Nanobody variants against a DUF4019 domain-containing protein

The starting design is a 126-residue nanobody that sits, mainly by its CDR3, across helices, strands and a loop of a DUF4019 domain-containing protein from a Gammaproteobacteria bacterium. All structures and binding outcomes here are computed, and none has been measured.

Target sequence: MRQRRKLVSRRANRRAVWLVLLISSAACADDSEAVAAARDSVNAWLELIDTSQFSESLGRASPVLQNAITDKSWNQSLRRSRSPLGVVQSRKLLGAKFSEDLPGVPQGDYVIFGFASVFENQDNIIETVTAKKDADGIWRVAGYFIR

Starting nanobody: QVQLVESGGGLVQAGDSLRLSCAASGRTLSDYLMGWFRQALGKEREFVAVINWDSGSTYYTDSVKGRFTISRDNAKNTVYLQMNSLKPEDTAVYYCARGPVGNFFYFLRGEGVDYWGQGTQVTVSS

Backbone model:
């Protein structure tokens, strides 16, 4: 459940371990749980995108996304953005950021993921995926952006 | 190429109404979002309202809900922002924006915008 960041690489003395643990515990407690849960949802969702299951990907998205776009428009958008890229070859997580109350979007908890992705036809793709913690406590994809 | 031209800004008093227009030149707006952002002096540009051109579905930032209405006229390729019960806090440069419908979440954050207008000043006194 909680993902603890290892800031101490080795057997530091007690004082160094305490300082690292205090900082890590305060910072990691909420972020690690949120990021881990959100990452699982994002990864499962991306598998739908990677296998062209676009309607299913909308059905499993947050209401923020589902209420904003029709199934037809979502399919057309993803075919336009993903088909020219070909098959995904690798996807590397660049980072994740937990945020409350992002400007412009519905109030709530979010995790923003950045991926460096390599596709059959293009190797310099950045995929940004944002997950939102919905009212039922489940993290779901609220946004997907390729650049 | 697409050009977005805003009009309808001006100086008004608190409580007044004002209607902004944004005419889009060029091709059809099918599969696009059209929206309004604003930037007050010394502040970051912020999302105000968006309309999905095809469906007519709308979304508003909390501070304008119930006071502002976004609408479109398909025949004129124009989006409108009707601003009622204006407050001094609404003073800003208002920008029209367009973005692909698939970028909805990022559009609200000002990141999924492919064209911006030049802006029109709205000033609400007293």

Numbering runs sequentially along each chain and follows no antibody scheme. In CDR3, Phe105 nestles among the target's Val105, Tyr110, Thr130, Ala142 and Gly143. Its neighbour Tyr106 lies against target Gly143, Tyr144 and Phe145 and hydrogen bonds to target Thr128 and Thr130. The binder's Val101 and Phe104 meet target Ile69 and Ala68, while its Leu108 and Arg109 cover Val105 in the target loop. In CDR1, Asp31 forms a salt bridge with target Arg80. Each variant is made from the best design so far, called the reference, and compared with it.

The predicted effect of Y106R+E111D on binding is strongly negative. The variant cannot be placed reliably on the target, so its contacts are unknown. Binder Glu111 only grazes target Phe145 in the reference, which makes the loss of the Tyr106 ring and hydrogen bonds the likelier cause, though this pair does not separate the mutations.

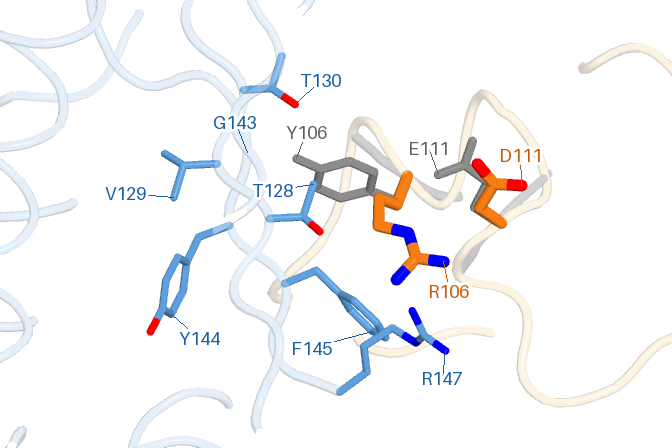
Y106R+E111D, with old side chains in gray, new ones in orange and target residues, including Thr128, Thr130 and Phe145, in blue. Dashes in these pictures mark polar contacts in a single prediction; the text follows the consensus of the predictions, so the two can differ.

For D31N+G102R, the expected effect on affinity is beneficial, and the variant becomes the reference. In CDR3, Gly102 hardly reaches the target, whereas Arg102 lies along the helix at target Trp74, Ser77 and Ser81 and hydrogen bonds to Ser77. Binder Asn31 exchanges the salt bridge for hydrogen bonds to target Ser73 and Gln76. Filling space beside the helix plausibly helps, but either mutation could contribute.

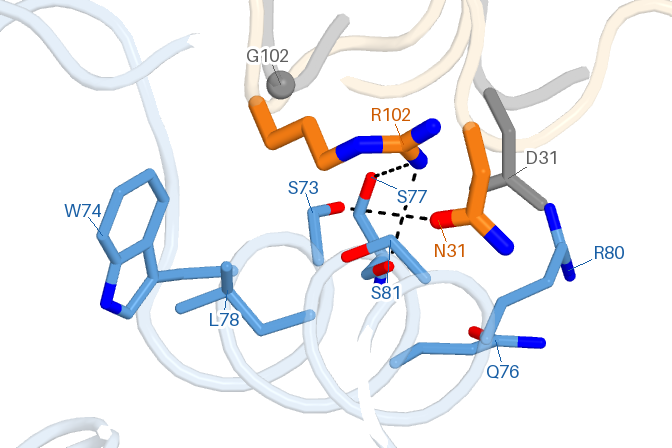
D31N+G102R beside target Ser73, Trp74, Gln76, Ser77, Arg80 and Ser81.

The R102T variant's modelled engagement with the target fades sharply. Threonine still touches target Trp74 and Ser77, but lacks arginine's contact with Ser81 and its hydrogen bonds to Ser77. A short, branched side chain seems unable to follow the helix far enough.

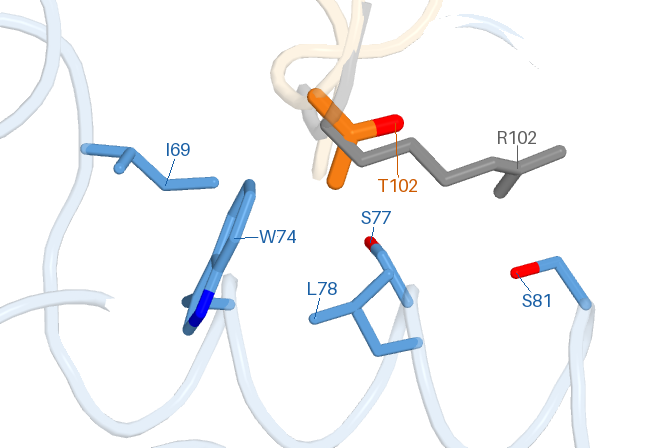
R102T with target Trp74, Ser77, Leu78 and Ser81.

The computed effect of R109K on binding is strongly negative. Arg109 in CDR3 rests on target Leu102 and Val105, and lysine keeps only Val105. Binder Arg102 also loses its hydrogen bond to the target's Ser77 backbone. Since the charge is unchanged, arginine's reach and broad, flat end are probably what suit this loop.

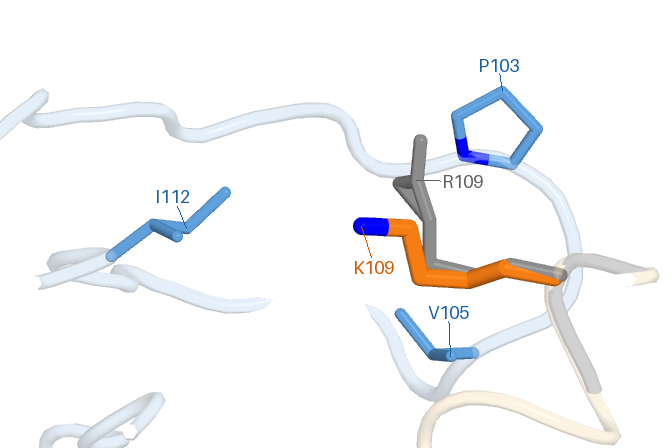
R109K near target Pro103, Val105 and Ile112, with the old binder laid onto the new pose.

The predicted effect of R102L on affinity is detrimental. Leucine contacts target Trp74, Ser77 and Leu78, but misses Ser81 and cannot make arginine's side-chain hydrogen bonds. The added hydrophobic contact apparently does not make up for the shorter reach.

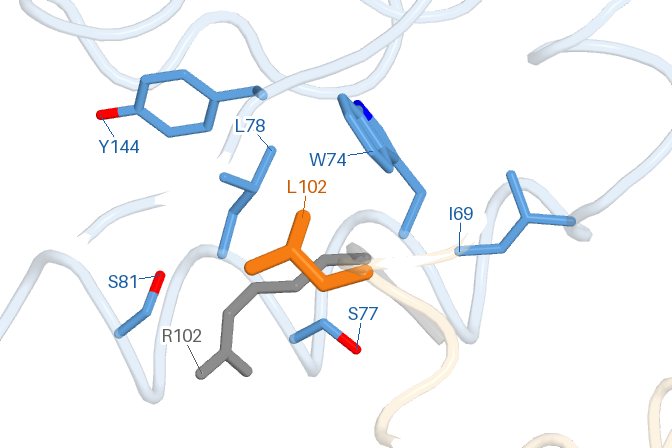
R102L with target Trp74, Ser77, Leu78 and Ser81.

With F104Y, engagement with the target is predicted to intensify, and the mutation joins the reference. Tyrosine keeps this CDR3 position's contacts with target Ala68 and Ile69 and adds Leu65. Nearby, binder Val101 gains target Ile69 and binder Phe105 gains target Leu102. No hydrogen bond to the target appears for the new hydroxyl, so a snugger fit is the likely explanation.

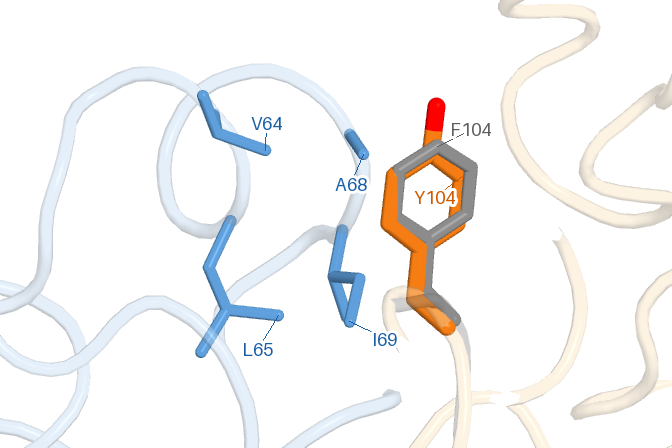
F104Y beside target Val64, Leu65, Ala68 and Ile69.

The modelled effect of D54E+Y104H on binding is strongly negative. In the reference, Asp54 of CDR2 hydrogen bonds to target Ser73, and binder Tyr104 covers target Leu65, Ala68 and Ile69. No dependable binding arrangement emerges for the variant. A smaller, more polar ring may suit that hydrophobic patch poorly, but the longer acid could share the blame.

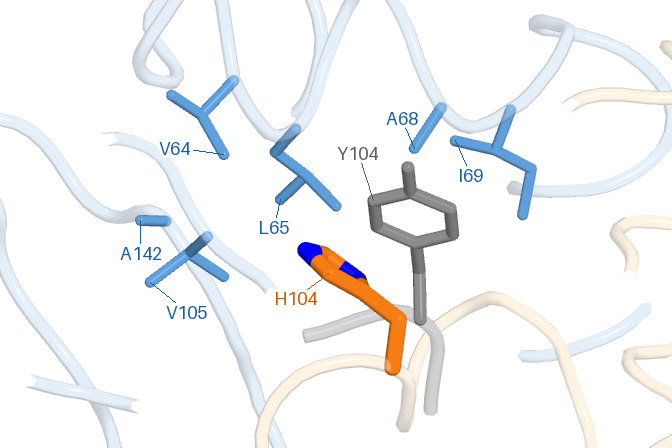
Y104H with target Val64, Leu65, Ala68 and Ile69.

V101S is expected to be detrimental to affinity. Val101 in CDR3 touches target Ile69 and Ser73, while serine retains only Ile69. Its neighbours shift too: binder Arg102 loses target Ser81 and a hydrogen bond, and binder Tyr104 trades target Ile69 for Val64. Valine's nonpolar bulk may help seat this stretch of CDR3.

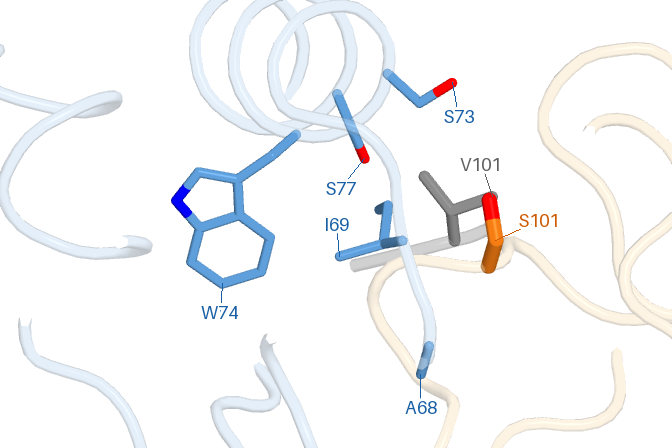
V101S among target Ile69, Ser73, Trp74 and Ser77.

The F105M variant's computed engagement with the target falls steeply. Methionine stays in the pocket and picks up target Val64, but gives up phenylalanine's contacts with target Leu102 and Thr130. This space between loop and strands seems to call for a broad, rigid ring, which a thin, flexible chain cannot imitate.

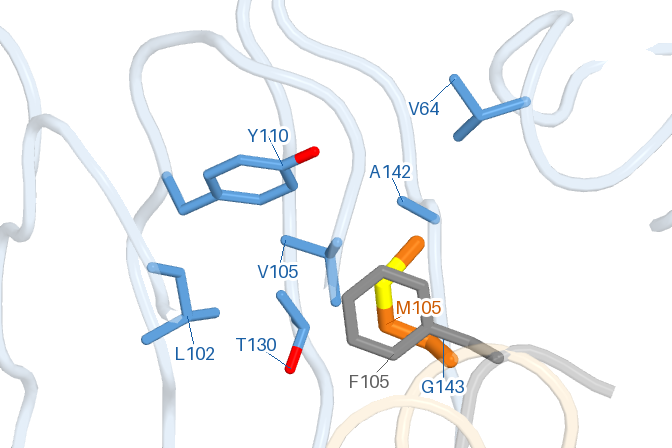
F105M among target Val64, Leu102, Val105, Tyr110 and Thr130.

L108A has a strongly negative predicted effect on binding. Leu108 in CDR3 leans on target Val105, whereas alanine touches target Pro103 instead, and Tyr59 of CDR2 parts from target Pro106. Binder Tyr104 and Tyr106 gain hydrogen bonds to the target's strand backbone, but these apparently cannot replace the hydrophobic cover over the loop.

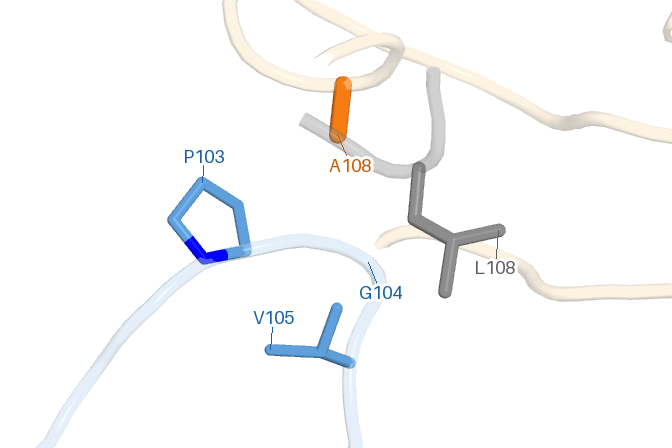
L108A beside target Pro103, Gly104 and Val105.

For Y104I, the expected effect on affinity is severely detrimental. Of tyrosine's contacts with target Leu65, Ala68 and Ile69, isoleucine keeps only Ala68. Hydrogen bonds from binder Asn31 to target Ser73 and from binder Asn52 to the target's Ala68 backbone also vanish. Hydrophobicity without the ring's shape and reach appears insufficient.

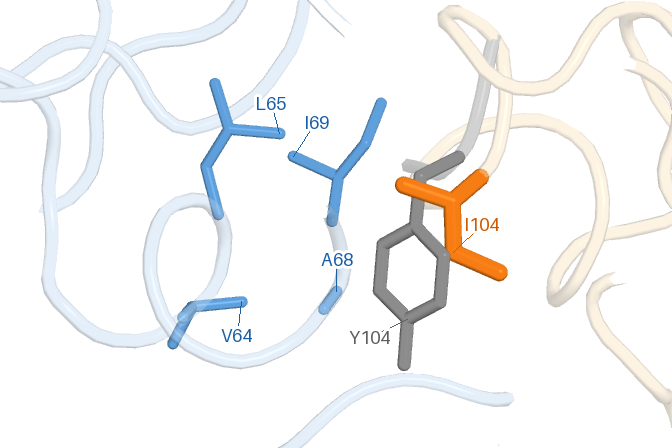
Y104I with target Val64, Leu65, Ala68 and Ile69.

The Y104L variant's engagement is predicted to fade greatly. With leucine replacing the tyrosine that covers target Leu65, Ala68 and Ile69, the nanobody's placement is too uncertain to read contacts from. Together with the isoleucine result, this suggests that the position needs a large aromatic ring.

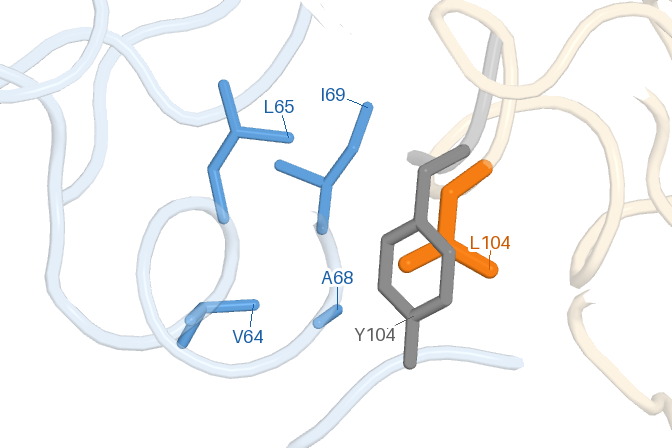
Y104L with target Val64, Leu65, Ala68 and Ile69.

The computed effect of G112S on binding is negative. Glycine and serine at this CDR3 position both merely brush target Phe145, so the local contacts do not explain the result. Binder Arg102 loses its hydrogen bond to the target's Ser77 backbone, and it is possible that glycine permits a loop shape that serine disturbs.

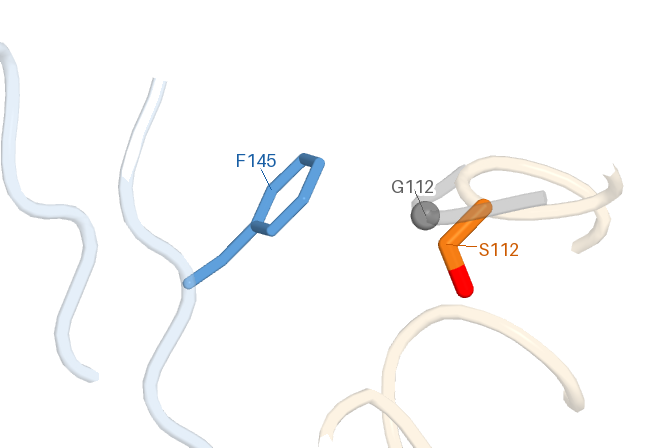
G112S near target Phe145.

No effect on affinity is expected from R102M, and the reference keeps arginine. Methionine matches its packing against target Trp74, Ser77, Leu78 and Ser81 and adds Tyr144, though only the hydrogen bond from its own backbone to target Ser77 survives. Set beside threonine and leucine, this suggests that a long side chain reaching target Ser81 matters more than positive charge.

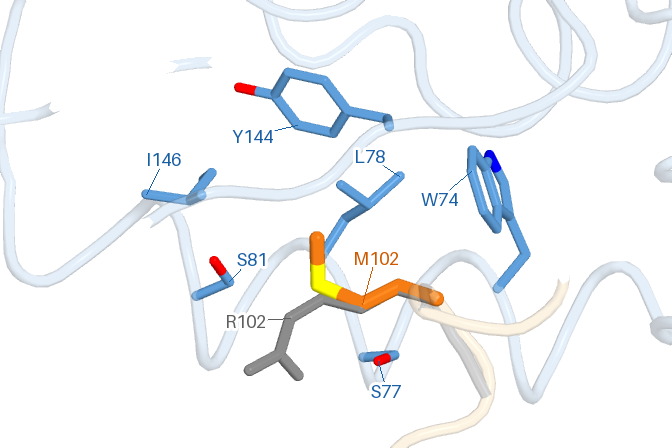
R102M with target Trp74, Ser77, Leu78, Ser81 and Tyr144.

The N31D variant's modelled engagement with the target intensifies, and this return to the starting residue enters the reference. Aspartate gives up asparagine's hydrogen bonds to target Ser73 and Gln76, but lies against both, touches Ser77 and restores the salt bridge with target Arg80. Binder Asp54 also gains a hydrogen bond to target Thr70. The charge pair seems the more valuable interaction, which implies that G102R drove the earlier gain of D31N+G102R.

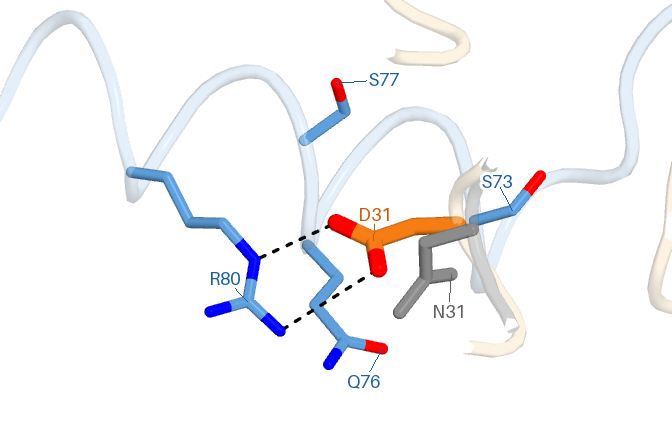
N31D beside target Ser73, Gln76, Ser77 and Arg80.

The predicted effect of D54H on binding is negative. Binder Asp54 hydrogen bonds to target Thr70, while histidine finds no lasting partner, and binder Val101 loses touch with target Trp74. A compact carboxylate is probably better placed than a bulkier ring to accept that bond.

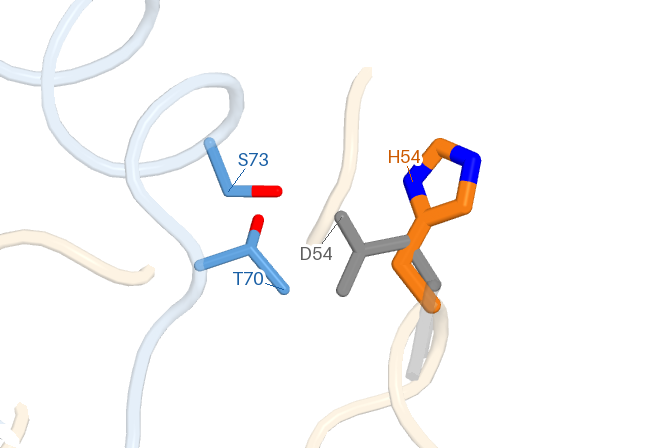
D54H near target Thr70 and Ser73.

E111D has essentially no expected effect on affinity and is not carried forward. Glutamate at this CDR3 position only skims target Arg147, and aspartate only skims target Phe145, so little is at stake. Although the reference has since changed, this points to Y106R as the damaging half of Y106R+E111D.

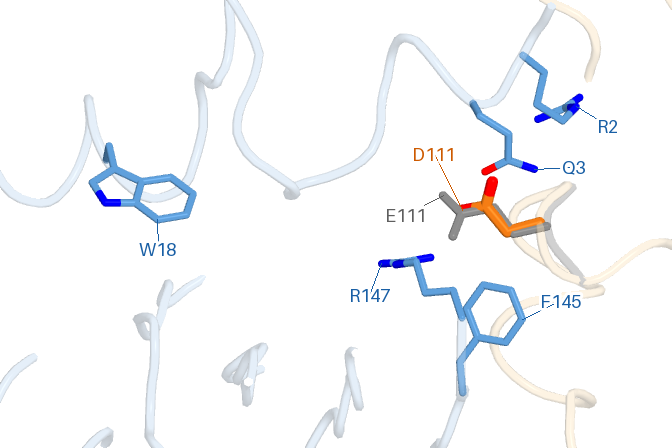
E111D with target Trp18, Phe145 and Arg147.

The E111P variant's computed engagement remains about steady, and the reference keeps glutamate. Proline replaces the glancing contact with target Arg147 by resting against target Phe145, with no clear benefit. The position appears to need neither a negative charge nor a flexible backbone.

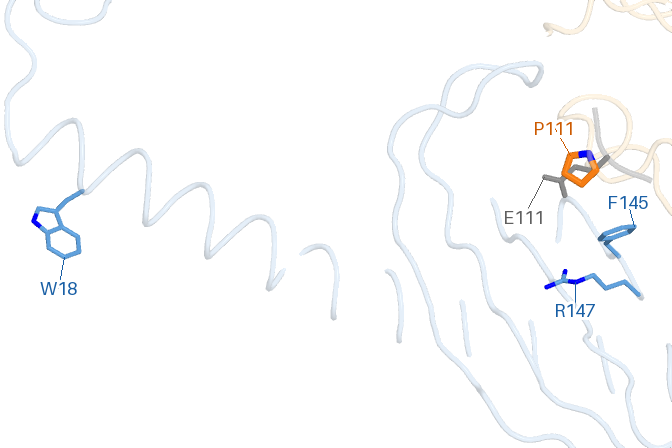
E111P with target Trp18, Phe145 and Arg147.

The best design overall is the starting nanobody with G102R+F104Y, position 31 having returned to aspartate. It is predicted to bind far better than the start, and its interface is modelled with confidence.

Final nanobody: QVQLVESGGGLVQAGDSLRLSCAASGRTLSDYLMGWFRQALGKEREFVAVINWDSGSTYYTDSVKGRFTISRDNAKNTVYLQMNSLKPEDTAVYYCARGPVRNYFYFLRGEGVDYWGQGTQVTVSS

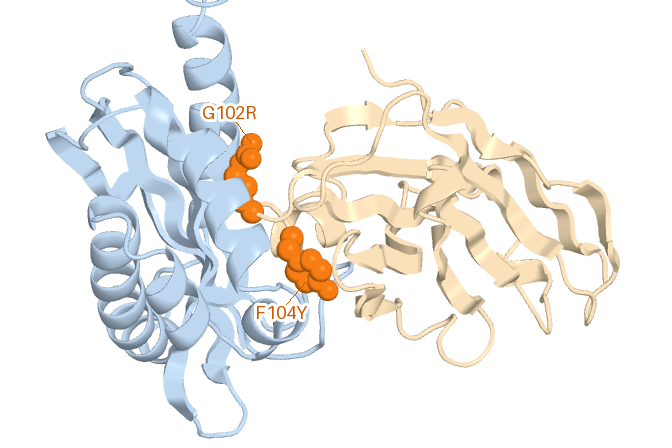
The whole final complex, with the target in pale blue, the binder in pale orange and the side chains changed by G102R+F104Y as orange spheres.

The predictions favor a binder built around an aromatic run in CDR3. Tyr104 covers the target's Leu65, Ala68 and Ile69, Phe105 fills the pocket between the target's loop and strands, and Tyr106 lies on those strands and hydrogen bonds to target Thr130. Along the target helix from Ser73 to Ser81, they favor a long side chain at binder position 102, either arginine or methionine, with a nonpolar Val101 beside it and an acidic Asp31 facing target Arg80. The binder's Leu108 and Arg109 cover the loop around target Val105, and its Asp54 supplies a short hydrogen-bond acceptor for target Thr70.

The predictions argue against aliphatic replacements for the rings at binder positions 104 and 105, probably against arginine at 106, and against smaller or shorter side chains such as Ser101, Thr102, Leu102 and Ala108. They also disfavor histidine at 54 and even the mild-looking R109K and G112S. Binder position 111 is tolerant, taking aspartate or proline with little change in predicted binding.